Student: Which surface of the target does the binder cover?

Tutor: The target is ribonuclease VapC from Actinomycetes, and the binder is a nanobody. It covers a mostly helical face where a greasy strip of leucines runs beside acidic residues, an arginine and a tryptophan. Structures and outcomes alike come from a prediction model's view of the interface; none of this is measured.

Student: These are the two chains, each numbered sequentially from its first residue.
Target, ribonuclease VapC: MIGYLDTSAFVPLLIAEPSSEPCRRFWDDADVIVSSRLLYVETAAALAQARRMGRLSDETHTESLLLLDRMWSEIDVTEVDDDVVTRAAGLAHELALRGYDAVHCASAEQLNDEDVVAASGDQRLLDAWAELGMATFDTHGQSGHRSRSAAEPSAHDIERSPEAPR
Starting nanobody: QVQLQESGGGLVQAGGSLRLSCVASGRTDHVKSRVWFRQAPGKERKFVAAIFVFGILYAESVKGRFTISRDNAKNTVHLQMNSLKPEDTAVYYCHSLQGPEGDHYWGKGTQVTVSS

In silico complex, binder last:
């Protein structure tokens, strides 16, 4: 699959969160990972906020930044160009998305490939992608392209180990 | 598959300078980010300075005295240490994450000793 992810699906790969396990499965299952140029600054801001809130020490913040740079090198990056911005503006209006979400929405849509699965923990963004007919992966649930069948309970995603950034 | 080699340590009087180098070899990622840590005897390893894609960070205790720089052509990161103090005495380690799983790589370290 071609995996598109937004910041809410990427940050749990760098710092331990309840969604870290499903985000790692999504990352590992993808043949190609794609995201917007915006992902880098959004992620750096999230890590800086985690440091200010005392969730990260200076050392673990530094390690998470090393991991950001390493994983960033694995991502095929889409640019935020005039076509993406124009489409995102329309999607923000039509689907009631915030600007950053609208850019992610447009960026995943422009891949225009049946093998794309778009991952997020944001329900508004997931709903927007579904409205556009895209396959989605909800990082807070047992749904998605390579998830278990609907007959299997989602309770197993709740039993997460805390993970330090590597 | 990745090796980090530190050099440039030694014995210096307080107020002196040293320049450390960290050379990366083997199958390195194109990412050039590096972190310097130091460890005094019986103490925990402490962050000193780092160079990332977005820029440079320093520990508060070394700001204005230490300068990190990168030579991408040689896969080398330098740490220029000026106005050295006895409390800077430590083994200095170069650190990076490399490979598809973000494996931790550390150099063997280089001793810096600052005499009073």
């Amino acid at each position: 699959m071609i995996g598109y992810l937004d910041t809410s699906a990427f940050v749990p790969l760098l710092i331990a969160e309840p969604s870290s396990e499903p985000c790692r499965r999504f990352w590992d299952d993808a043949d190609v990972i794609v995201s917007s140029r915006l992902l880098y600054v959004e992620t750096a801001a999230a890590l800086a906020q985690a440091r200010r809130m005392g969730r990260l020490s200076d050392e673990t913040h530094t390690e998470s930044l090393l991991l950001l740079d390493r994983m960033w090198s694995e991502i095929d990056v889409t640019e935020v160009d005039d076509d993406v911005v124009t489409r995102a503006a329309g999607l923000a209006h039509e689907l009631a998305l915030r600007g950053y979400d609208a850019v992610h929405c447009a960026s995943a849509e422009q891949l225009n490939d049946e093998d794309v699965v778009a991952a997020s923990g944001d329900q508004r963004l997931l709903d927007a992608w579904a409205e556009l007919g895209m396959a989605t992966f909800d990082t807070h649930g047992q749904s998605g392209h390579r998830s278990r069948s609907a007959a299997e309970p989602s309770a197993h995603d709740i039993e997460r180990s805390p993970e330090a950034p590597r | 598959q990745v090796q980090l080699q530190e050099s440039g340590g030694g014995l210096v009087q307080a107020g002196g300078s040293l320049r450390l180098s960290c050379v990366a070899s083997g199958r390195t990622d194109h990412v050039k980010s590096r972190v310097w840590f130091r460890q005094a005897p019986g103490k925990e390893r402490k962050f000193v300075a780092a160079i990332f894609v977005f820029g440079i960070l320093y520990a508060e205790s070394v700001k204005g005295r230490f300068t990190i720089s990168r030579d991408n052509a040689k896969n080398t990161v330098h740490l220029q240490m000026n106005s050295l103090k006895p409390e800077d005495t430590a083994v200095y380690y170069c650190h990076s994450l490399q490979g598809p799983e973000g494996d931790h790589y550390w150099g063997k370290g280089t001793q810096v000793t600052v005499s009073s």
What holds them together at the start?

Tutor: In the model, binder F52 in CDR2 lies against target T62, L65 and L66, and V35 in CDR1 shares T62 and L66. Around that greasy center, binder D29 forms a salt bridge with target R70, S33 hydrogen-bonds to D69, and H95 in CDR3 hydrogen-bonds to E63. This design is the first incumbent, meaning the best so far.

Student: The first round makes one edit in CDR2, G to F at position 55. How does it fare?

Tutor: It is a better predicted binder and becomes the incumbent. G55 has no steady contact with the target, while F55 rests on target Y40 and L65. Probably the large aromatic ring covers greasy surface that glycine, with no side chain, leaves open. Its neighbors shift too: binder F54 trades L65 for W72.

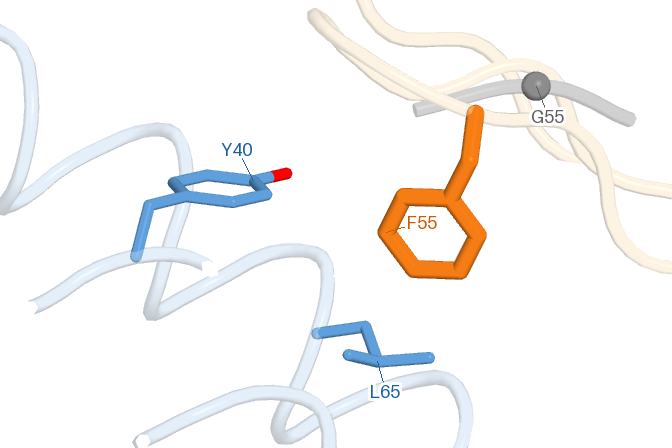
In this close-up of G55F, the old side chain is gray, the new one orange, and target residues Y40 and L65 blue. Here and below, any dashes link polar atoms that lie close in one sampled model; only those that persist from model to model count as bonds in the text.

Student: Next come three CDR1 edits together: H to Y at position 30, S to G at position 33 and V to N at position 35.

Tutor: The trio is a far poorer predicted binder, so the incumbent stays. The model no longer settles on a placement, leaving no new contacts to read. The old ones were H30 against target R70, S33 bonded to D69, and V35 against T62 and L66. Losing S33's hydroxyl and putting a polar side chain at 35 could both hurt, but the round can't separate them.

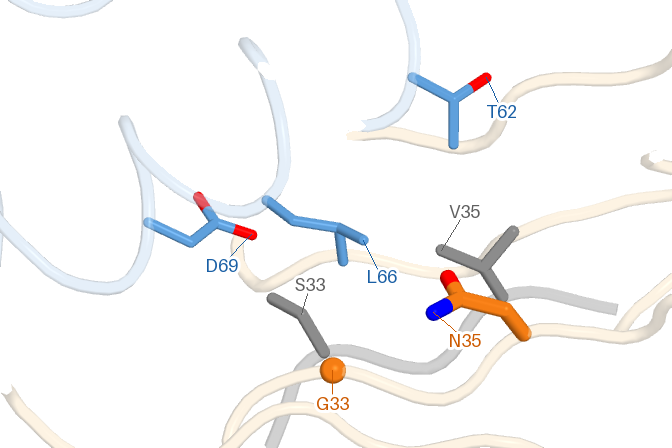
V35N and S33G, with target residues T62, L66 and D69.

Student: What about F to H at position 54, in CDR2?

Tutor: That edit gives a poorer predicted binder, and it is not kept. F54 touches target Y40 and W72; H54 keeps only Y40. Histidine's smaller, more polar ring likely suits this aromatic pair less well.

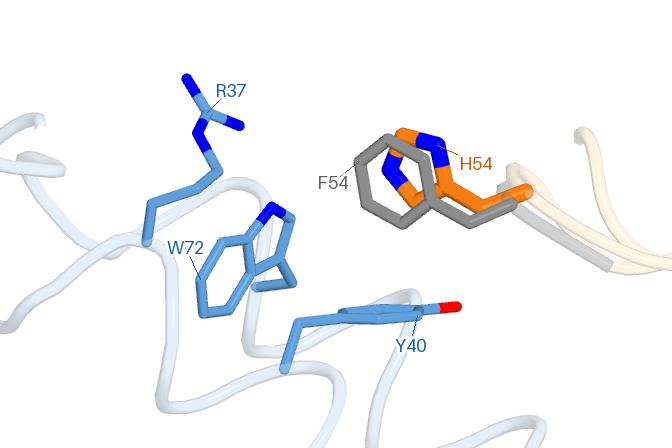
F54H, with target residues R37, Y40 and W72.

Student: Another trio: F to K at position 52 in CDR2, plus L to W at position 97 and G to W at position 99 in CDR3.

Tutor: Together they make a far poorer predicted binder, and the incumbent is unchanged. No reliable placement survives. Before the edits, F52 covers target L65, L66 and D69, L97 covers L66 and L67, and the backbone of G99 hydrogen-bonds to R70. A charged lysine is an unlikely replacement for a phenylalanine on leucines, though the two bulky tryptophans may share the blame.

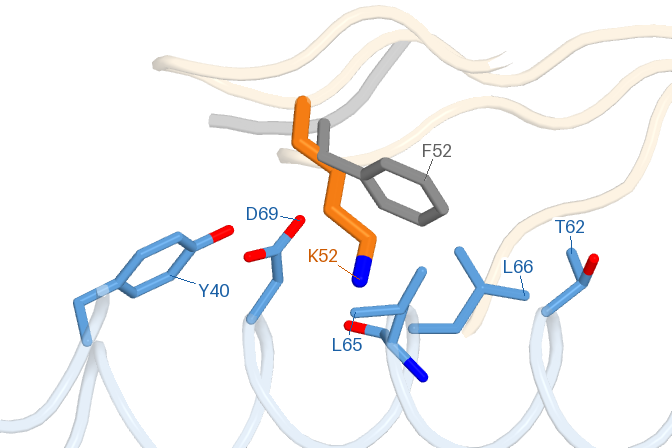
F52K, laid onto the earlier design's pose, with target residues Y40, T62, L65, L66 and D69.

Student: Does position 99 do better with G to F alone?

Tutor: On its own, the edit is still a poorer predicted binder, so G99 stays. That is not obvious from the contacts: F99 keeps the backbone hydrogen bond to target R70 and adds R70, M71 and E74 as neighbors. Binder S33 does lose its packing against D69, but the contacts don't really explain the drop. More contact is not automatically better.

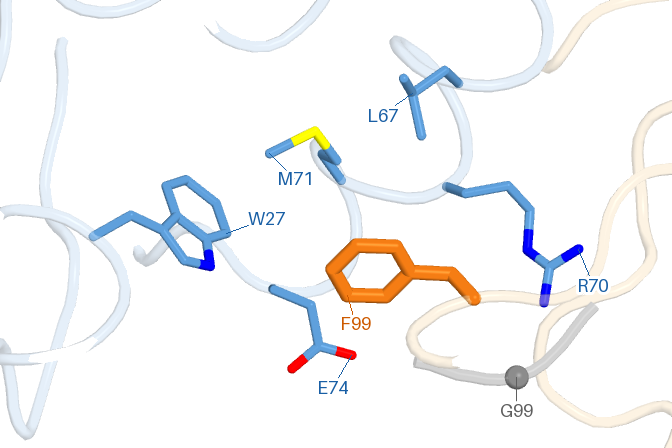
G99F, with target residues W27, L67, R70, M71 and E74.

Student: Now three edits across the loops: R to Y at position 34 in CDR1, V to R at position 53 in CDR2, and L to I at position 97 in CDR3.

Tutor: This set is a better predicted binder, and all three edits carry forward. The clearest change is at 53. Both residues use their backbone to hydrogen-bond to target D69, but R53 adds a side-chain hydrogen bond to D69's backbone and reaches W72 and S73. Y34 only grazes L66, and I97 swaps L67 for E63 while keeping L66. Arginine's length and polarity plausibly help, but the gain belongs to the set.

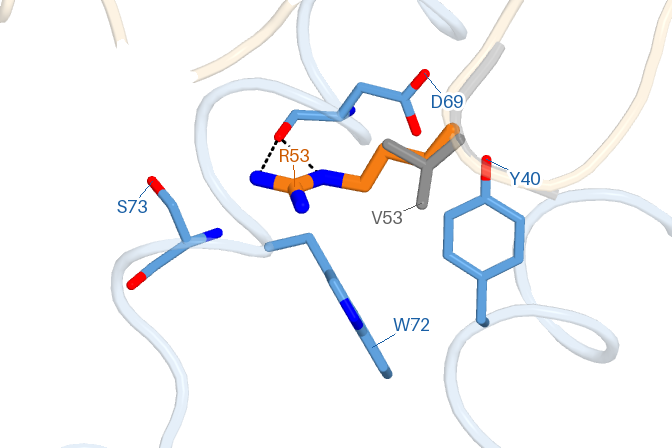
V53R, with target residues Y40, D69, W72 and S73.

Student: Back to position 55, with F to Y. It adds just one hydroxyl.

Tutor: Even so, it is a far poorer predicted binder, and F55 remains. Y55 still touches target Y40 and L65, as F55 does. The recorded loss is elsewhere, a salt bridge between binder R45 and target E59. That seems too little to account for so large a fall, so the cause stays open.

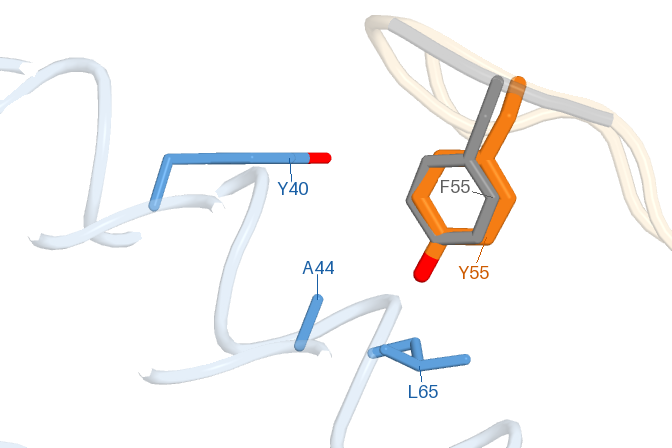
F55Y, with target residues Y40, A44 and L65.

Student: The next round joins S to Y at position 33, R to F at position 53 and G to F at position 99.

Tutor: The result is a far poorer predicted binder, and the incumbent holds. The placement is lost, and with it S33's hydrogen bond to target D69 and R53's contacts with D69, W72 and S73. Three large aromatics may crowd the site and give up polar bonding, but no single edit can be blamed.

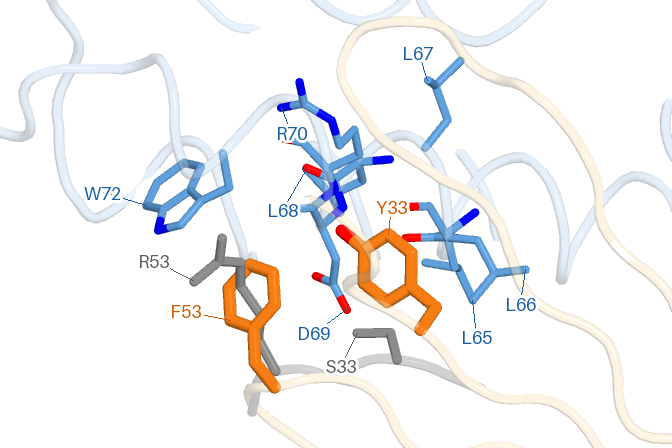
R53F and S33Y, laid onto the earlier design's pose, with target residues L65, L66, L67, L68, D69, R70 and W72.

Student: And F to Q at position 55?

Tutor: It is about as good a predicted binder as the incumbent, which therefore stays. Q55 gives up target Y40 and only brushes A44 and L65. Elsewhere, binder F47 gains D58, R53 forms a salt bridge with D69, and H95 reaches L66. Those gains may offset the weaker contact at 55.

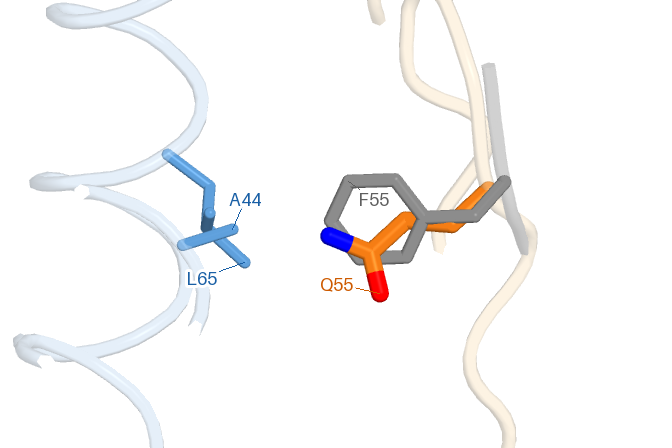
F55Q, with the old binder laid onto the new pose and target residues A44 and L65.

Student: Y to F at position 34 takes a hydroxyl away. Does that matter?

Tutor: Hardly: the edited design is neither a better nor a poorer predicted binder, and Y34 is kept. Either ring only grazes target L66, so the hydroxyl probably does little here.

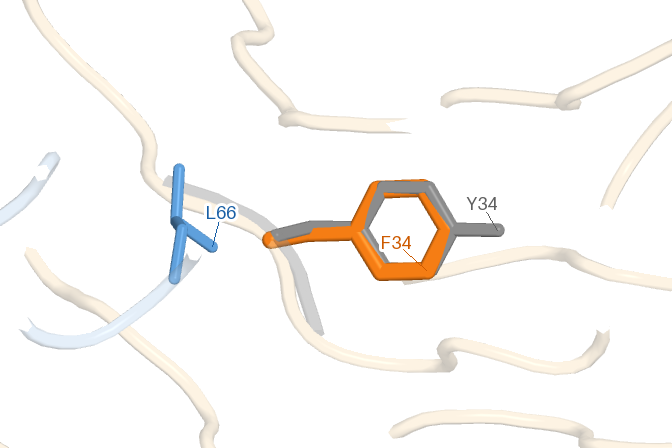
Y34F, with target residue L66.

Student: Next, R to M at position 53, I to V at position 97 and H to T at position 104, the last also in CDR3.

Tutor: As a group they give a poorer predicted binder, and none is adopted. M53 loses the side-chain hydrogen bond to target D69's backbone and the contact with S73. V97 loses E63, and T104 loses both the hydrogen bond and the packing that H104 has with E63. Binder H30 and K32 pick up R70 and D69, apparently not enough to compensate. Which edit costs most is unknown.

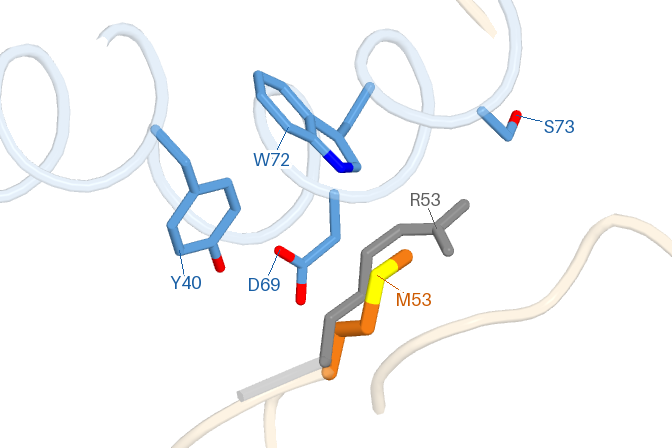
R53M, with target residues Y40, D69, W72 and S73.

Student: F to M at position 52 keeps the side chain greasy. Is that enough?

Tutor: No, it is a far poorer predicted binder, and F52 stays. The single edit costs the model its settled placement, where F52 had covered target L65, L66 and D69. Since methionine is also hydrophobic, the flat aromatic ring itself seems to matter.

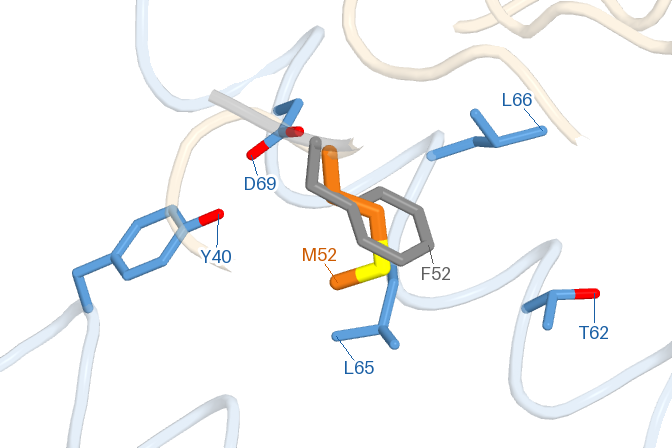
F52M, laid onto the earlier design's pose, with target residues Y40, T62, L65, L66 and D69.

Student: What if F to L at position 52 is combined with F to N at position 54 and G to S at position 99?

Tutor: That combination, too, is a far poorer predicted binder; the incumbent stands. Again no dependable placement remains. It removes two aromatic rings, F52 from the leucines and F54 from target Y40, which likely strips away greasy cover, though the share due to each edit is unclear.

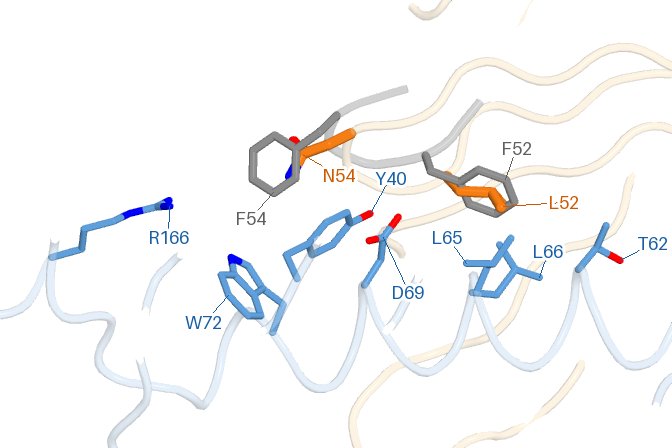
F52L and F54N, laid onto the earlier design's pose, with target residues Y40, T62, L65, L66, D69, W72 and R166.

Student: One edit per loop now: D to Y at position 29, F to M at position 54 and I to A at position 97.

Tutor: They yield a far poorer predicted binder, and all three are dropped. The placement dissolves. D29 had a salt bridge with target R70, F54 touched Y40, and I97 touched E63 and L66. Tyrosine cannot supply aspartate's negative charge, and alanine is smaller than isoleucine, but the damage can't be divided among them.

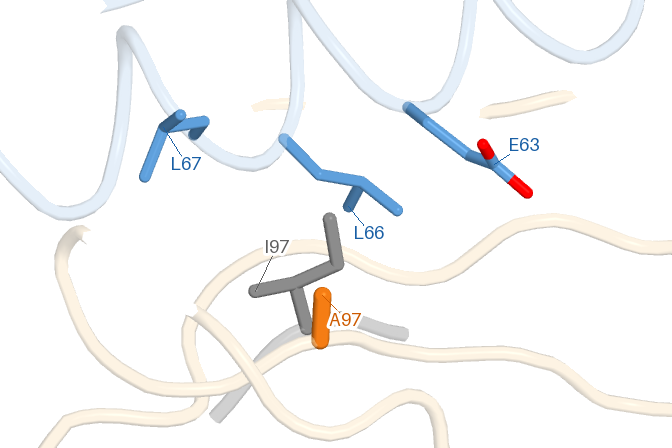
I97A, with target residues E63, L66 and L67.

Student: H to F at position 104 gives up a hydrogen bond to E63. What happens?

Tutor: It is a far better predicted binder and the new incumbent. F104 still packs against target E63 and adds L66. In the same model, binder F47 gains D58, I97 gains R70 and W106 gains E59. Greasy contact with L66 probably outweighs the lost hydrogen bond.

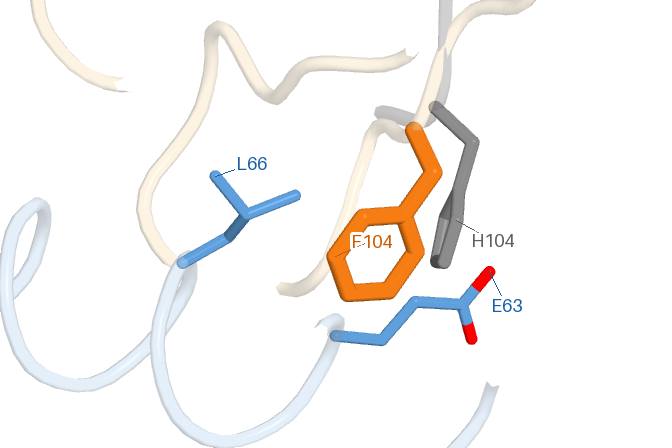
H104F, with target residues E63 and L66.

Student: And V to Q at position 35?

Tutor: This one is a far poorer predicted binder, and V35 is retained. The settled placement goes, along with V35's contacts with target T62 and L66. Glutamine is longer and polar, likely a poor match for that greasy spot.

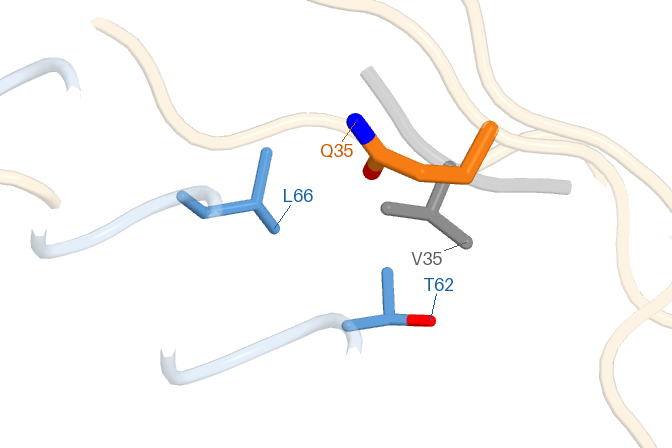
V35Q, with target residues T62 and L66.

Student: So which design ends up best overall?

Tutor: The one carrying G55F, R34Y, V53R, L97I and H104F, a far better predicted binder than the starting nanobody.
Final nanobody: QVQLQESGGGLVQAGGSLRLSCVASGRTDHVKSYVWFRQAPGKERKFVAAIFRFFILYAESVKGRFTISRDNAKNTVHLQMNSLKPEDTAVYYCHSIQGPEGDFYWGKGTQVTVSS

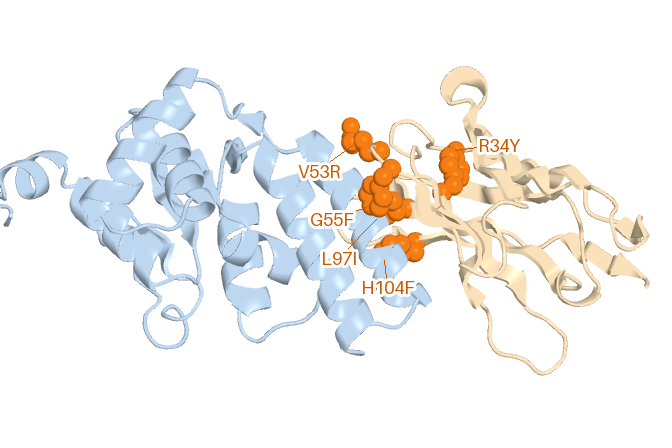
The whole final complex, with the target pale blue, the binder pale orange, and the side chains that differ from the start as orange spheres.

Student: What does this target want from a binder?

Tutor: The predictions favor a greasy core on target T62, L65 and L66. Position 52 wants phenylalanine: methionine alone fails badly, and lysine and leucine fail in company. Position 35 favors a compact greasy valine over polar side chains, and 104 favors phenylalanine, which reaches L66. At 54, phenylalanine beats histidine beside Y40 and W72.

Around that core, polar partners appear useful. S33 and R53 both bond to D69, D29 pairs with R70, and H95 bonds to E63, though the edits at 29, 33 and 53 were only tried in groups and H95 was never changed. At 97, isoleucine sits in the best design, but its own contribution is unproven.

Position 55 needs care: phenylalanine improves on glycine, glutamine matches it, and tyrosine does far worse for no clear reason. Position 34 accepts tyrosine or phenylalanine equally. What to avoid is polar or charged side chains over the leucines, and bulk at 99, where phenylalanine alone adds contacts yet lowers the prediction.